# A minibinder for a HIT-like protein from Nocardiaceae

The surface covered by this binder is a patchwork of helices, loops and a little strand, where aromatic and aliphatic side chains lie among polar and acidic ones. It belongs to a HIT-like protein from Nocardiaceae, and the sequence shown may be one domain of that protein.

Target sequence: MIDCVFCDRIANEEYDGTDSIDSFGVVWFAPLNPVTPGHTLFVPTAHVESAAEFPTIAGVVMQAASRFVRDDVGPANIITSVGAAATQTVMHLHIHVVPRCADDGLTLPWTGQRR

Starting binder, 75 residues: MDEIERRARENLAKHPEVAKEVDEEDFKEVLAEIRELGEDQLAGMEIDAGNFTVQFFKEDGELNFVITPKRRKRR

Backbone model:
């Protein structure tokens, strides 16, 4: 695969919303298989491979995600993965907002660990 | 080859879908603009290179840039 699926979505304007923060574009859209209602991906319009490549841009995307949580969602996990060992499969920075409710059964690396 | 060109080619190599569409002449025009304006003037600017956009910013006090590919080239 030589194409970036997120770059393609952005170029085709296939997103639910967009904003500009510090001159960097951010878009958001639902993932194909949401884990909870309202699960949303926040993605820079520029092709940045991960949060580790350009922390400045990761900070911009986190700001957009944080505003979404503050204004629209409430309790949520804000998660980004860096590298294949951390399960990153799309090499274009994306931050998950995963809305949470008490006792919703979702586990995290530190709550669901097994030996 | 100077440091600006080296970094630009390394960054472009991270975007193979853009790299194969970049005309060498367009690339050199972008490099010329980078050299003419200087780092402090470039931070926060964008350059439209036809089939992609280059956006400049400072990361850890050093000038860097990112590439945004365009869908089927805007006209």
């Amino acid at each position: 695969m030589i194409d970036c699926v997120f770059c393609d979505r952005i170029a085709n304007e296939e997103y639910d919303g967009t904003d500009s923060i510090d001159s960097f574009g951010v878009v958001w859209f639902a993932p194909l298989n949401p884990v909870t209602p309202g699960h949303t991906l926040f993605v820079p319009t520029a092709h940045v491979e991960s949060a580790a490549e350009f922390p400045t841009i990761a900070g911009v995307v986190m700001q957009a995600a944080s505003r979404f949580v503050r204004d629209d969602v409430g309790p949520a996990n804000i998660i980004t993965s860096v590298g294949a060992a951390a399960t990153q499969t799309v090499m274009h920075l994306h931050i998950h907002v995963v809305p949470r409710c008490a006792d919703d059964g979702l586990t995290l690396p530190w709550t669901g660990q097994r030996r | 080859m100077d440091e600006i060109e080296r970094r630009a080619r390394e960054n472009l190599a991270k975007h193979p879908e853009v790299a194969k569409e970049v005309d060498e002449e367009d690339f050199k025009e972008v490099l010329a603009e980078i050299r003419e304006l200087g780092e402090d003037q470039l931070a926060g600017m964008e350059i439209d290179a036809g089939n992609f956009t280059v956006q400049f910013f400072k990361e850890d006090g050093e000038l860097n840039f990112v590439i945004t590919p365009k869908r089927r080239k805007r006209r």

All structures and outcomes here are computed predictions, untested by experiment. Each design adds mutations to the template, meaning the best binder so far. The first template is the starting binder, which has no reliably predicted position on the target. Mutations are always in the binder, and target residues are labelled as such.

## Design 1: K14A+Q55E+R71K

With K14A+Q55E+R71K applied, binding to the target is presumably reduced. The first helix loses a positive charge, the second strand gains a negative one, and a loop exchanges arginine for lysine. Neither binder is placed reliably, so contacts cannot explain the result. The template stays.

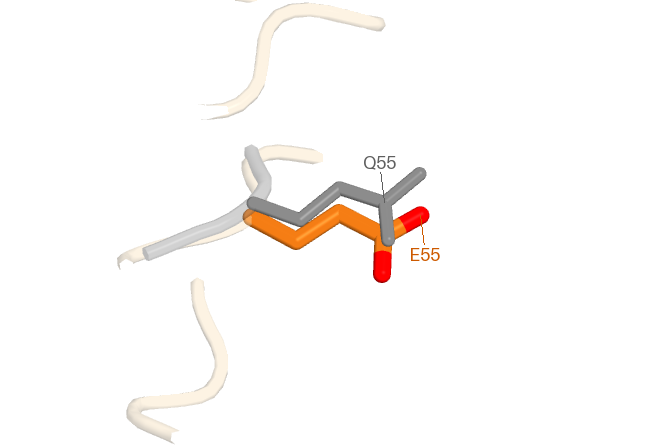
Q55E, with the old binder overlaid on the new pose, shows the old side chain in gray and the new in orange, while target residues, otherwise blue, are too distant to appear. Throughout, dashed lines are the polar contacts of just the one model drawn; the text counts only contacts that most of the models share.

## Design 2: K14D+R71L

If the binder takes on K14D+R71L, its engagement with the target will likely be impaired. Two basic residues give way to an acid and a hydrophobe. The binding geometry remains uncertain, and neither mutation is kept.

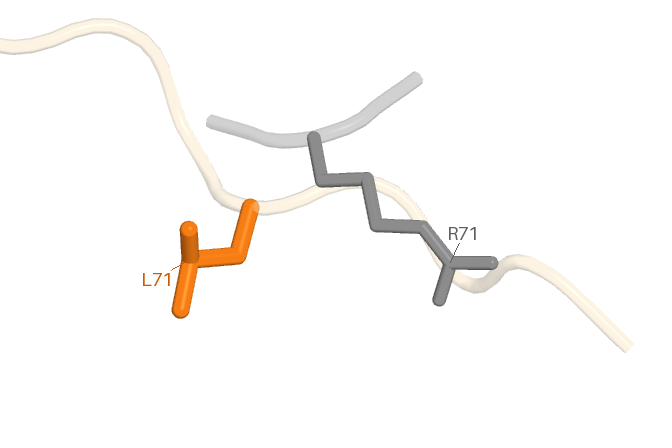
R71L, with the old binder overlaid on the new pose and no target residue near enough to draw.

## Design 3: E59L+V66A

For this binder, E59L+V66A is predicted to hinder binding. The second strand loses a carboxylate and the third some nonpolar bulk. There is still no dependable interface to interpret, and the starting binder remains the template.

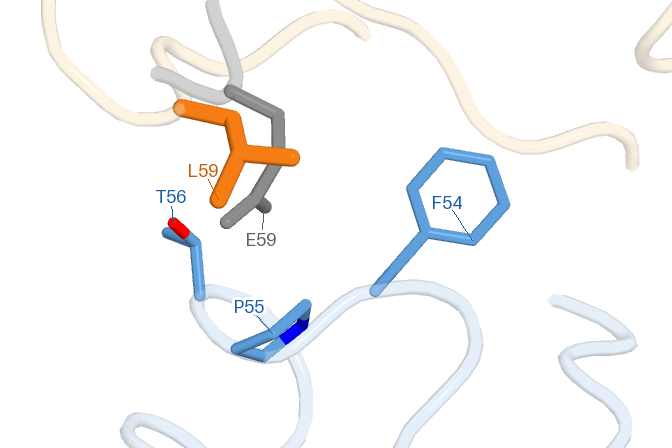
E59L beside target F54, P55 and T56.

## Design 4: E17A+E21Y+R74K

With E17A+E21Y+R74K applied, predicted binding is greatly enhanced. The binder now adopts a defined position, with loop residues A17 against target C4 and Y21 against target I2. K74 makes no lasting contact.

Removing two glutamates plausibly eases the approach to a region bearing target D3 and D8, while alanine and tyrosine supply nonpolar surface. No single mutation can be credited. All three pass into the new template.

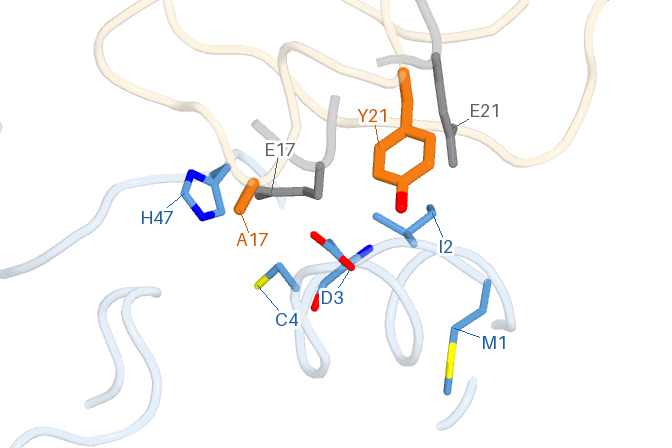
E17A+E21Y near target M1, I2, D3, C4 and H47, with the old binder overlaid on the new pose.

## Design 5: A17L+F65L

If the binder takes on A17L+F65L, its engagement will likely be impaired. L17 still meets target C4, and position 65 only grazes target F54 with either side chain. Binder H15, however, loses its hydrogen bond to target H47, perhaps because the bulkier L17 shifts the loop. The template is unchanged.

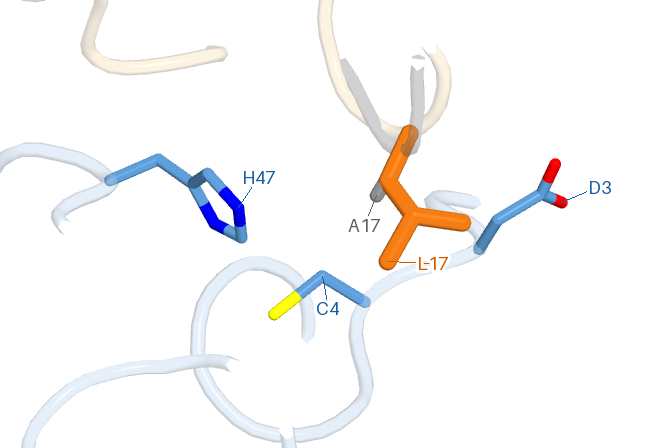
A17L beside target D3, C4 and H47.

## Design 6: F57L+E59K+F65M

For this binder, F57L+E59K+F65M is expected to hinder binding severely. L57 retains phenylalanine's partners, target F24, F54 and I57, while M65 loses a marginal contact. E59 hydrogen-bonds to target T56, including its backbone, whereas K59 bonds to the backbone of target E53 instead.

Lysine's side chain cannot accept hydrogen bonds as glutamate's does, which may explain part of the decline. Binder H15 also loses its bonds to target H47 and E53. The mutations are dropped.

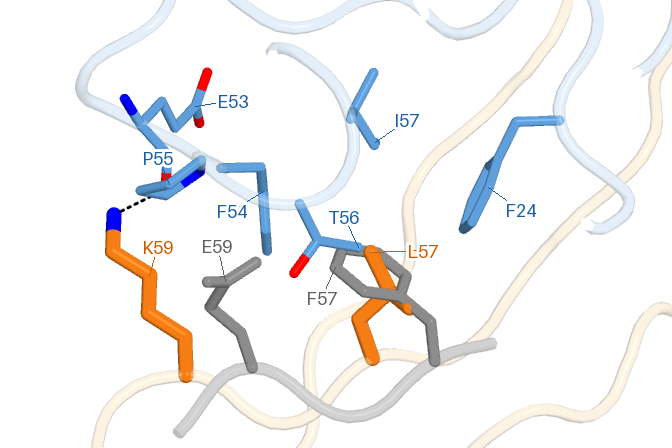
F57L+E59K among target F24, E53, F54, T56 and I57.

## Design 7: K14R+A17E+I67Q

With K14R+A17E+I67Q applied, binding is presumably much reduced. This is despite new salt bridges from binder R14 to target E53 and from binder R72 to target D8. Q67 preserves the backbone hydrogen bond to target H47.

Position 17 leaves target C4 to lie against target D3 and hydrogen-bond to target H47, while binder V18 and K20 lose packing. Placing one acid beside another may outweigh the new bonds. The template stays.

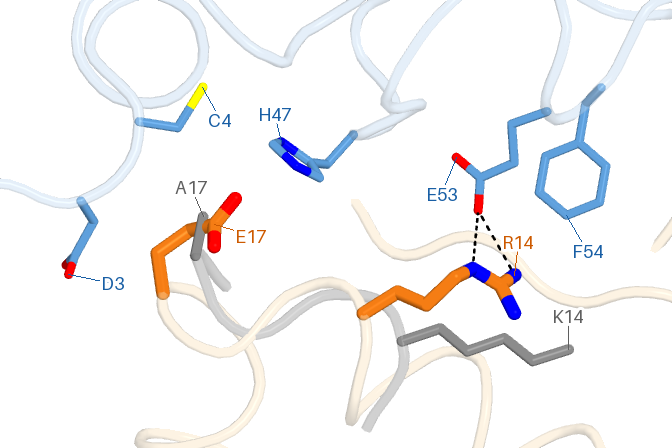
K14R+A17E with target D3, C4, H47, E53 and F54.

## Design 8: K58N+I67M

If the binder takes on K58N+I67M, its engagement will likely be weakened. Position 58 remains at the fringe of target T56, and M67 keeps the main-chain bond to target H47. Binder E59 loses packing with target P55, while binder R71 gains it with target A11. These shifts offer no clear explanation, and the pair is discarded.

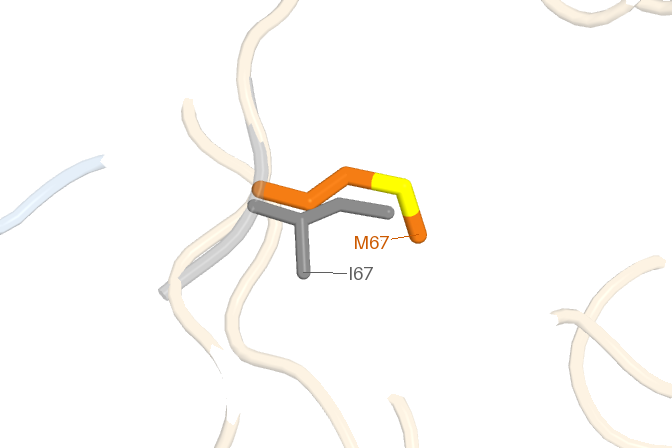
I67M, with no target residue close enough to show.

## Design 9: A17Y+E59W+V66I

For this binder, A17Y+E59W+V66I sharply hinders predicted binding. The complex no longer has a reliable geometry. In the template, A17 meets target C4, E59 bonds to target T56, and V66 nestles against target A46, F54 and I57. All three replacements are larger, so crowding is a possible cause, as is the missing carboxylate. None is kept.

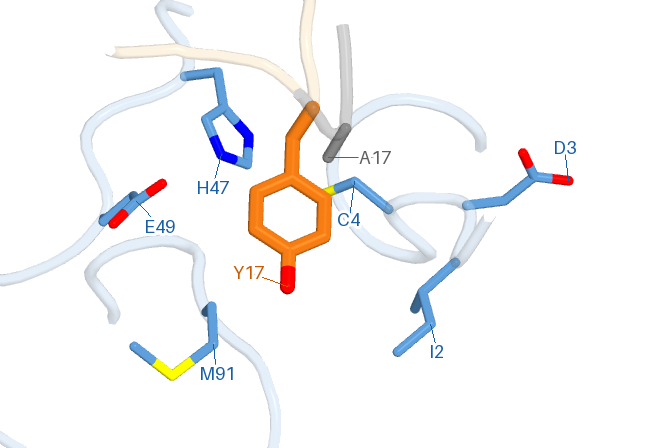
A17Y with target I2, D3, C4, H47, E49 and M91.

## Design 10: Q55Y+F57Y+V66I

With Q55Y+F57Y+V66I applied, binding is presumably far weaker. The binder's placement again becomes uncertain. The mutations remove the glutamine that bonds to the backbone of target S23, add a hydroxyl to the ring facing target F24, F54 and I57, and enlarge the valine on the same patch. That nonpolar surface may tolerate little extra bulk or polarity. The template stands.

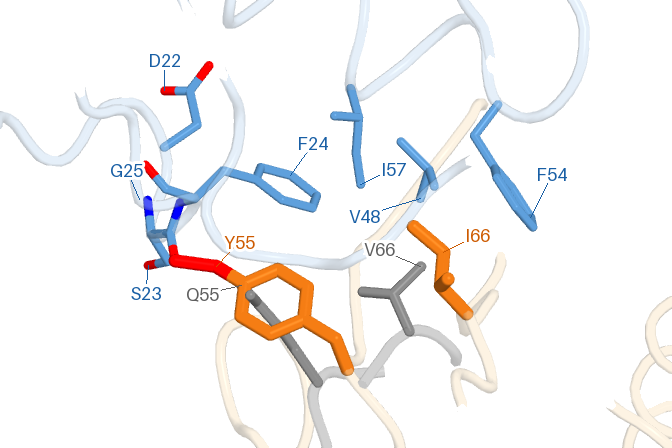
Q55Y+V66I near target S23, F24, V48, F54 and I57.

## Design 11: V18R+Y21M

If the binder takes on V18R+Y21M, its engagement will likely be impaired. V18 rests against target H47, whereas R18 only brushes target F54. M21 keeps tyrosine's contact with target I2 and also reaches target H47.

Binder H15 loses its hydrogen bond to that histidine, and binder K20 its salt bridge to target D3, suggesting a less favorable seating of the loop. Neither mutation is retained.

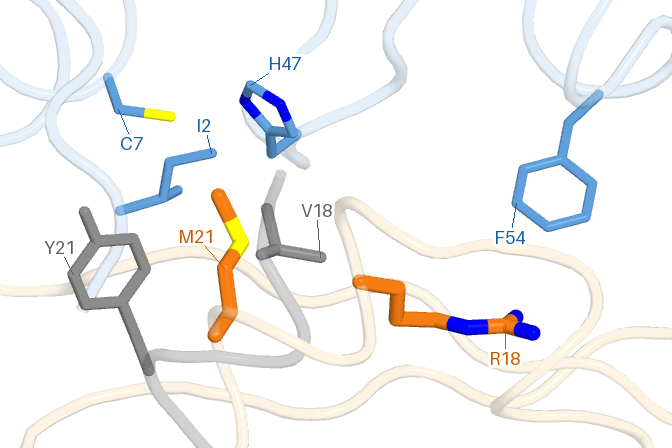
V18R+Y21M with target I2, C7, H47 and F54, the old binder overlaid on the new pose.

## Design 12: H15S+R71Y

For this binder, H15S+R71Y is predicted to be roughly binding-neutral. The short serine gives up histidine's hydrogen bonds to target H47 and E53. Y71 replaces a salt bridge to target D8 with a hydrogen bond and lies against target I2, A11 and N12. Gains in one loop may offset losses in the other, or both changes may matter little. The template stays.

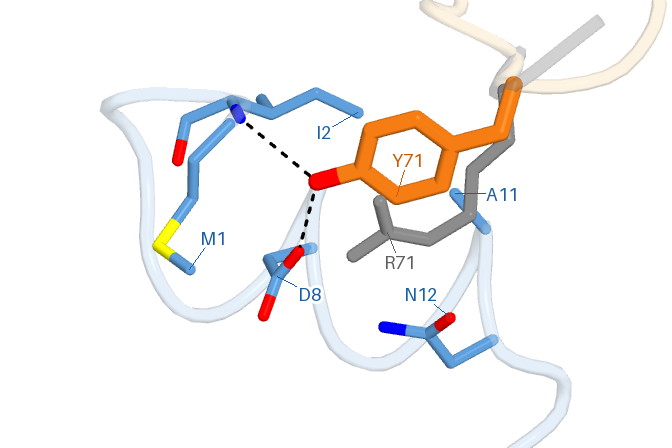
R71Y among target M1, I2, D8, A11 and N12.

## Design 13: K58E+E59Q+R71K

With K58E+E59Q+R71K applied, modelled binding is greatly reduced. Position 58 remains peripheral, and Q59 preserves the hydrogen bonds to target T56. K71 exchanges the salt bridge to target D8 for packing against target A11 and N12 and a backbone bond to the former. Binder H15 loses its bond to target H47.

The altered charges may be responsible, since the bonds to target T56 alone do not sustain the result. The design is set aside.

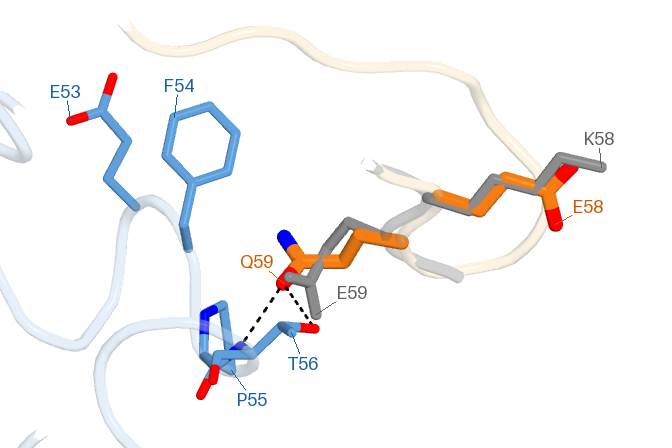
K58E+E59Q beside target E53, F54, P55 and T56.

## Design 14: K14R+V18P

If the binder takes on K14R+V18P, its engagement will likely be enhanced. P18 keeps valine's contact with target H47 and adds target C7, while R14 only skims target E53. Binder H15 gains packing against target E53 and F54, and binder A19 against target M1. In exchange, H15 loses its bond to target H47, and binder K20 its salt bridge to target D3.

Proline restricts the backbone and may hold the loop in a complementary shape, although its effect is not isolated. Both mutations enter the new template.

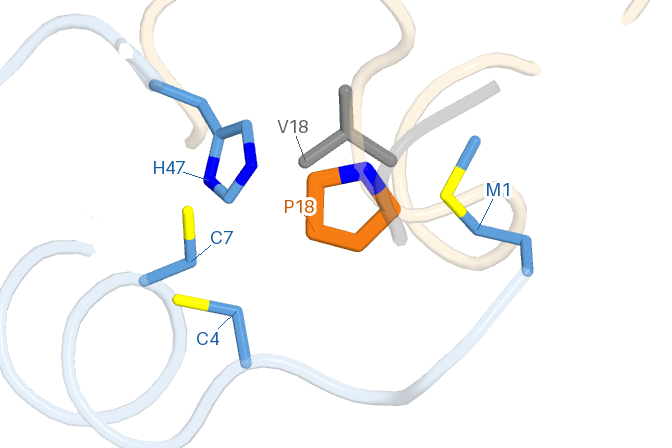
V18P with target M1, C4, C7 and H47.

## Design 15: F57V+E59D+K74R

For this binder, F57V+E59D+K74R is expected to hinder binding severely. No dependable placement survives. Valine probably cannot fill the space of F57 against target F24, F54 and I57, and aspartate, one methylene shorter than glutamate, may fall short of target T56. K74 has no stable contact to lose. The template is retained.

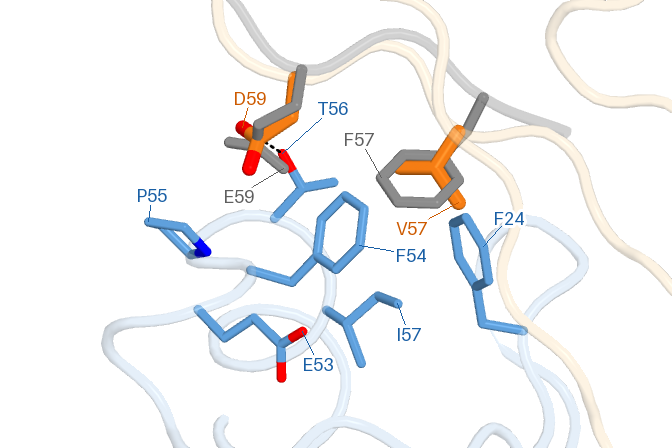
F57V+E59D near target F24, F54, T56 and I57.

## Design 16: P69L+R71K

With P69L+R71K applied, binding is presumably much reduced. L69 keeps proline's contact with target C7 and adds target A11, but K71 lacks arginine's hydrogen bond to target N12. Binder P18 also parts from target C7, and binder K20 loses a salt bridge to target D8. The changes may therefore unsettle the loop sharing this surface. Neither is carried forward.

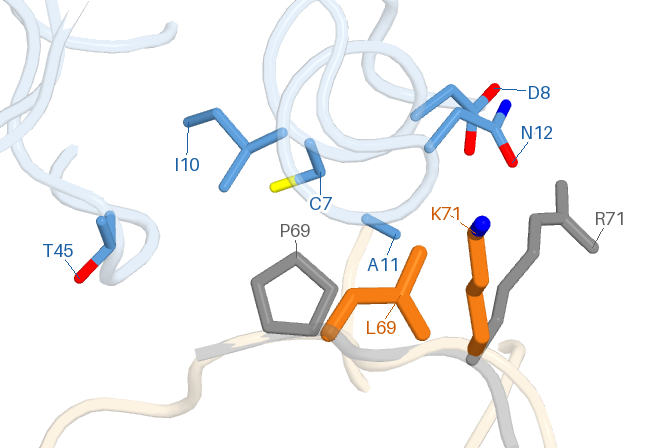
P69L+R71K with target C7, D8, I10, A11, N12 and T45.

## Design 17: N11Y+Q55N

If the binder takes on N11Y+Q55N, its engagement will likely be strongly impaired. Binder position 11 makes no persistent contact in either form. N55 still bonds to the backbone of target S23 but loses glutamine's packing against target F24, plausibly because it is shorter. Binder P18, A19 and Y21 also lose contacts, so an indirect effect of Y11 is possible. The template stays.

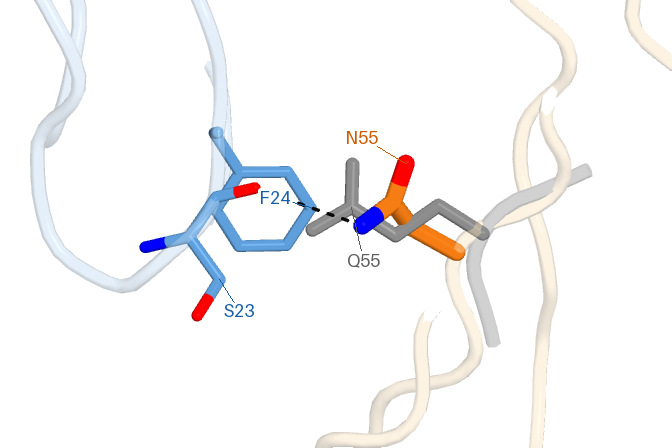
Q55N beside target S23 and F24.

## The resulting binder: K14R+E17A+V18P+E21Y+R74K

Design 14, which inherits the mutations of design 4, is the best overall. It has a confidently modelled interface and far better predicted binding than the starting binder.

Final sequence: MDEIERRARENLARHPAPAKYVDEEDFKEVLAEIRELGEDQLAGMEIDAGNFTVQFFKEDGELNFVITPKRRKKR

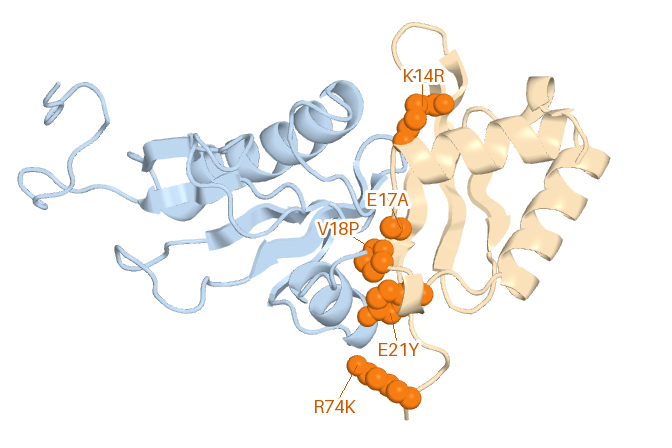
The final complex, with the target pale blue, the binder pale orange and the side chains that differ from the start as orange spheres.

## What this target wants from a binder

The predictions favor an interface shared between strands and loops, although these preferences are inferred from combined mutations. On the strands, binder F57 and V66 cover the nonpolar patch around target F54 and I57. Q55 combines a bond to target S23 with packing against target F24, and E59 bonds to target T56. The backbone at binder position 67 pairs with target H47, and P69 rests on target C7.

In the loop after the first helix, the favored combination is a small alanine at 17, proline at 18 and tyrosine at 21. In the final complex, Y21 lies against target C7 and A11 and hydrogen-bonds to target D8. At binder position 71, arginine reaches target A11 and N12, and tyrosine is tolerated alongside H15S.

The predictions disfavor combinations that put bulk or negative charge at binder position 17, replace Q55, F57, E59 or V66, or place lysine at 71. Even conservative exchanges at these sites accompany weaker predicted binding, and added salt bridges do not necessarily repay lost packing.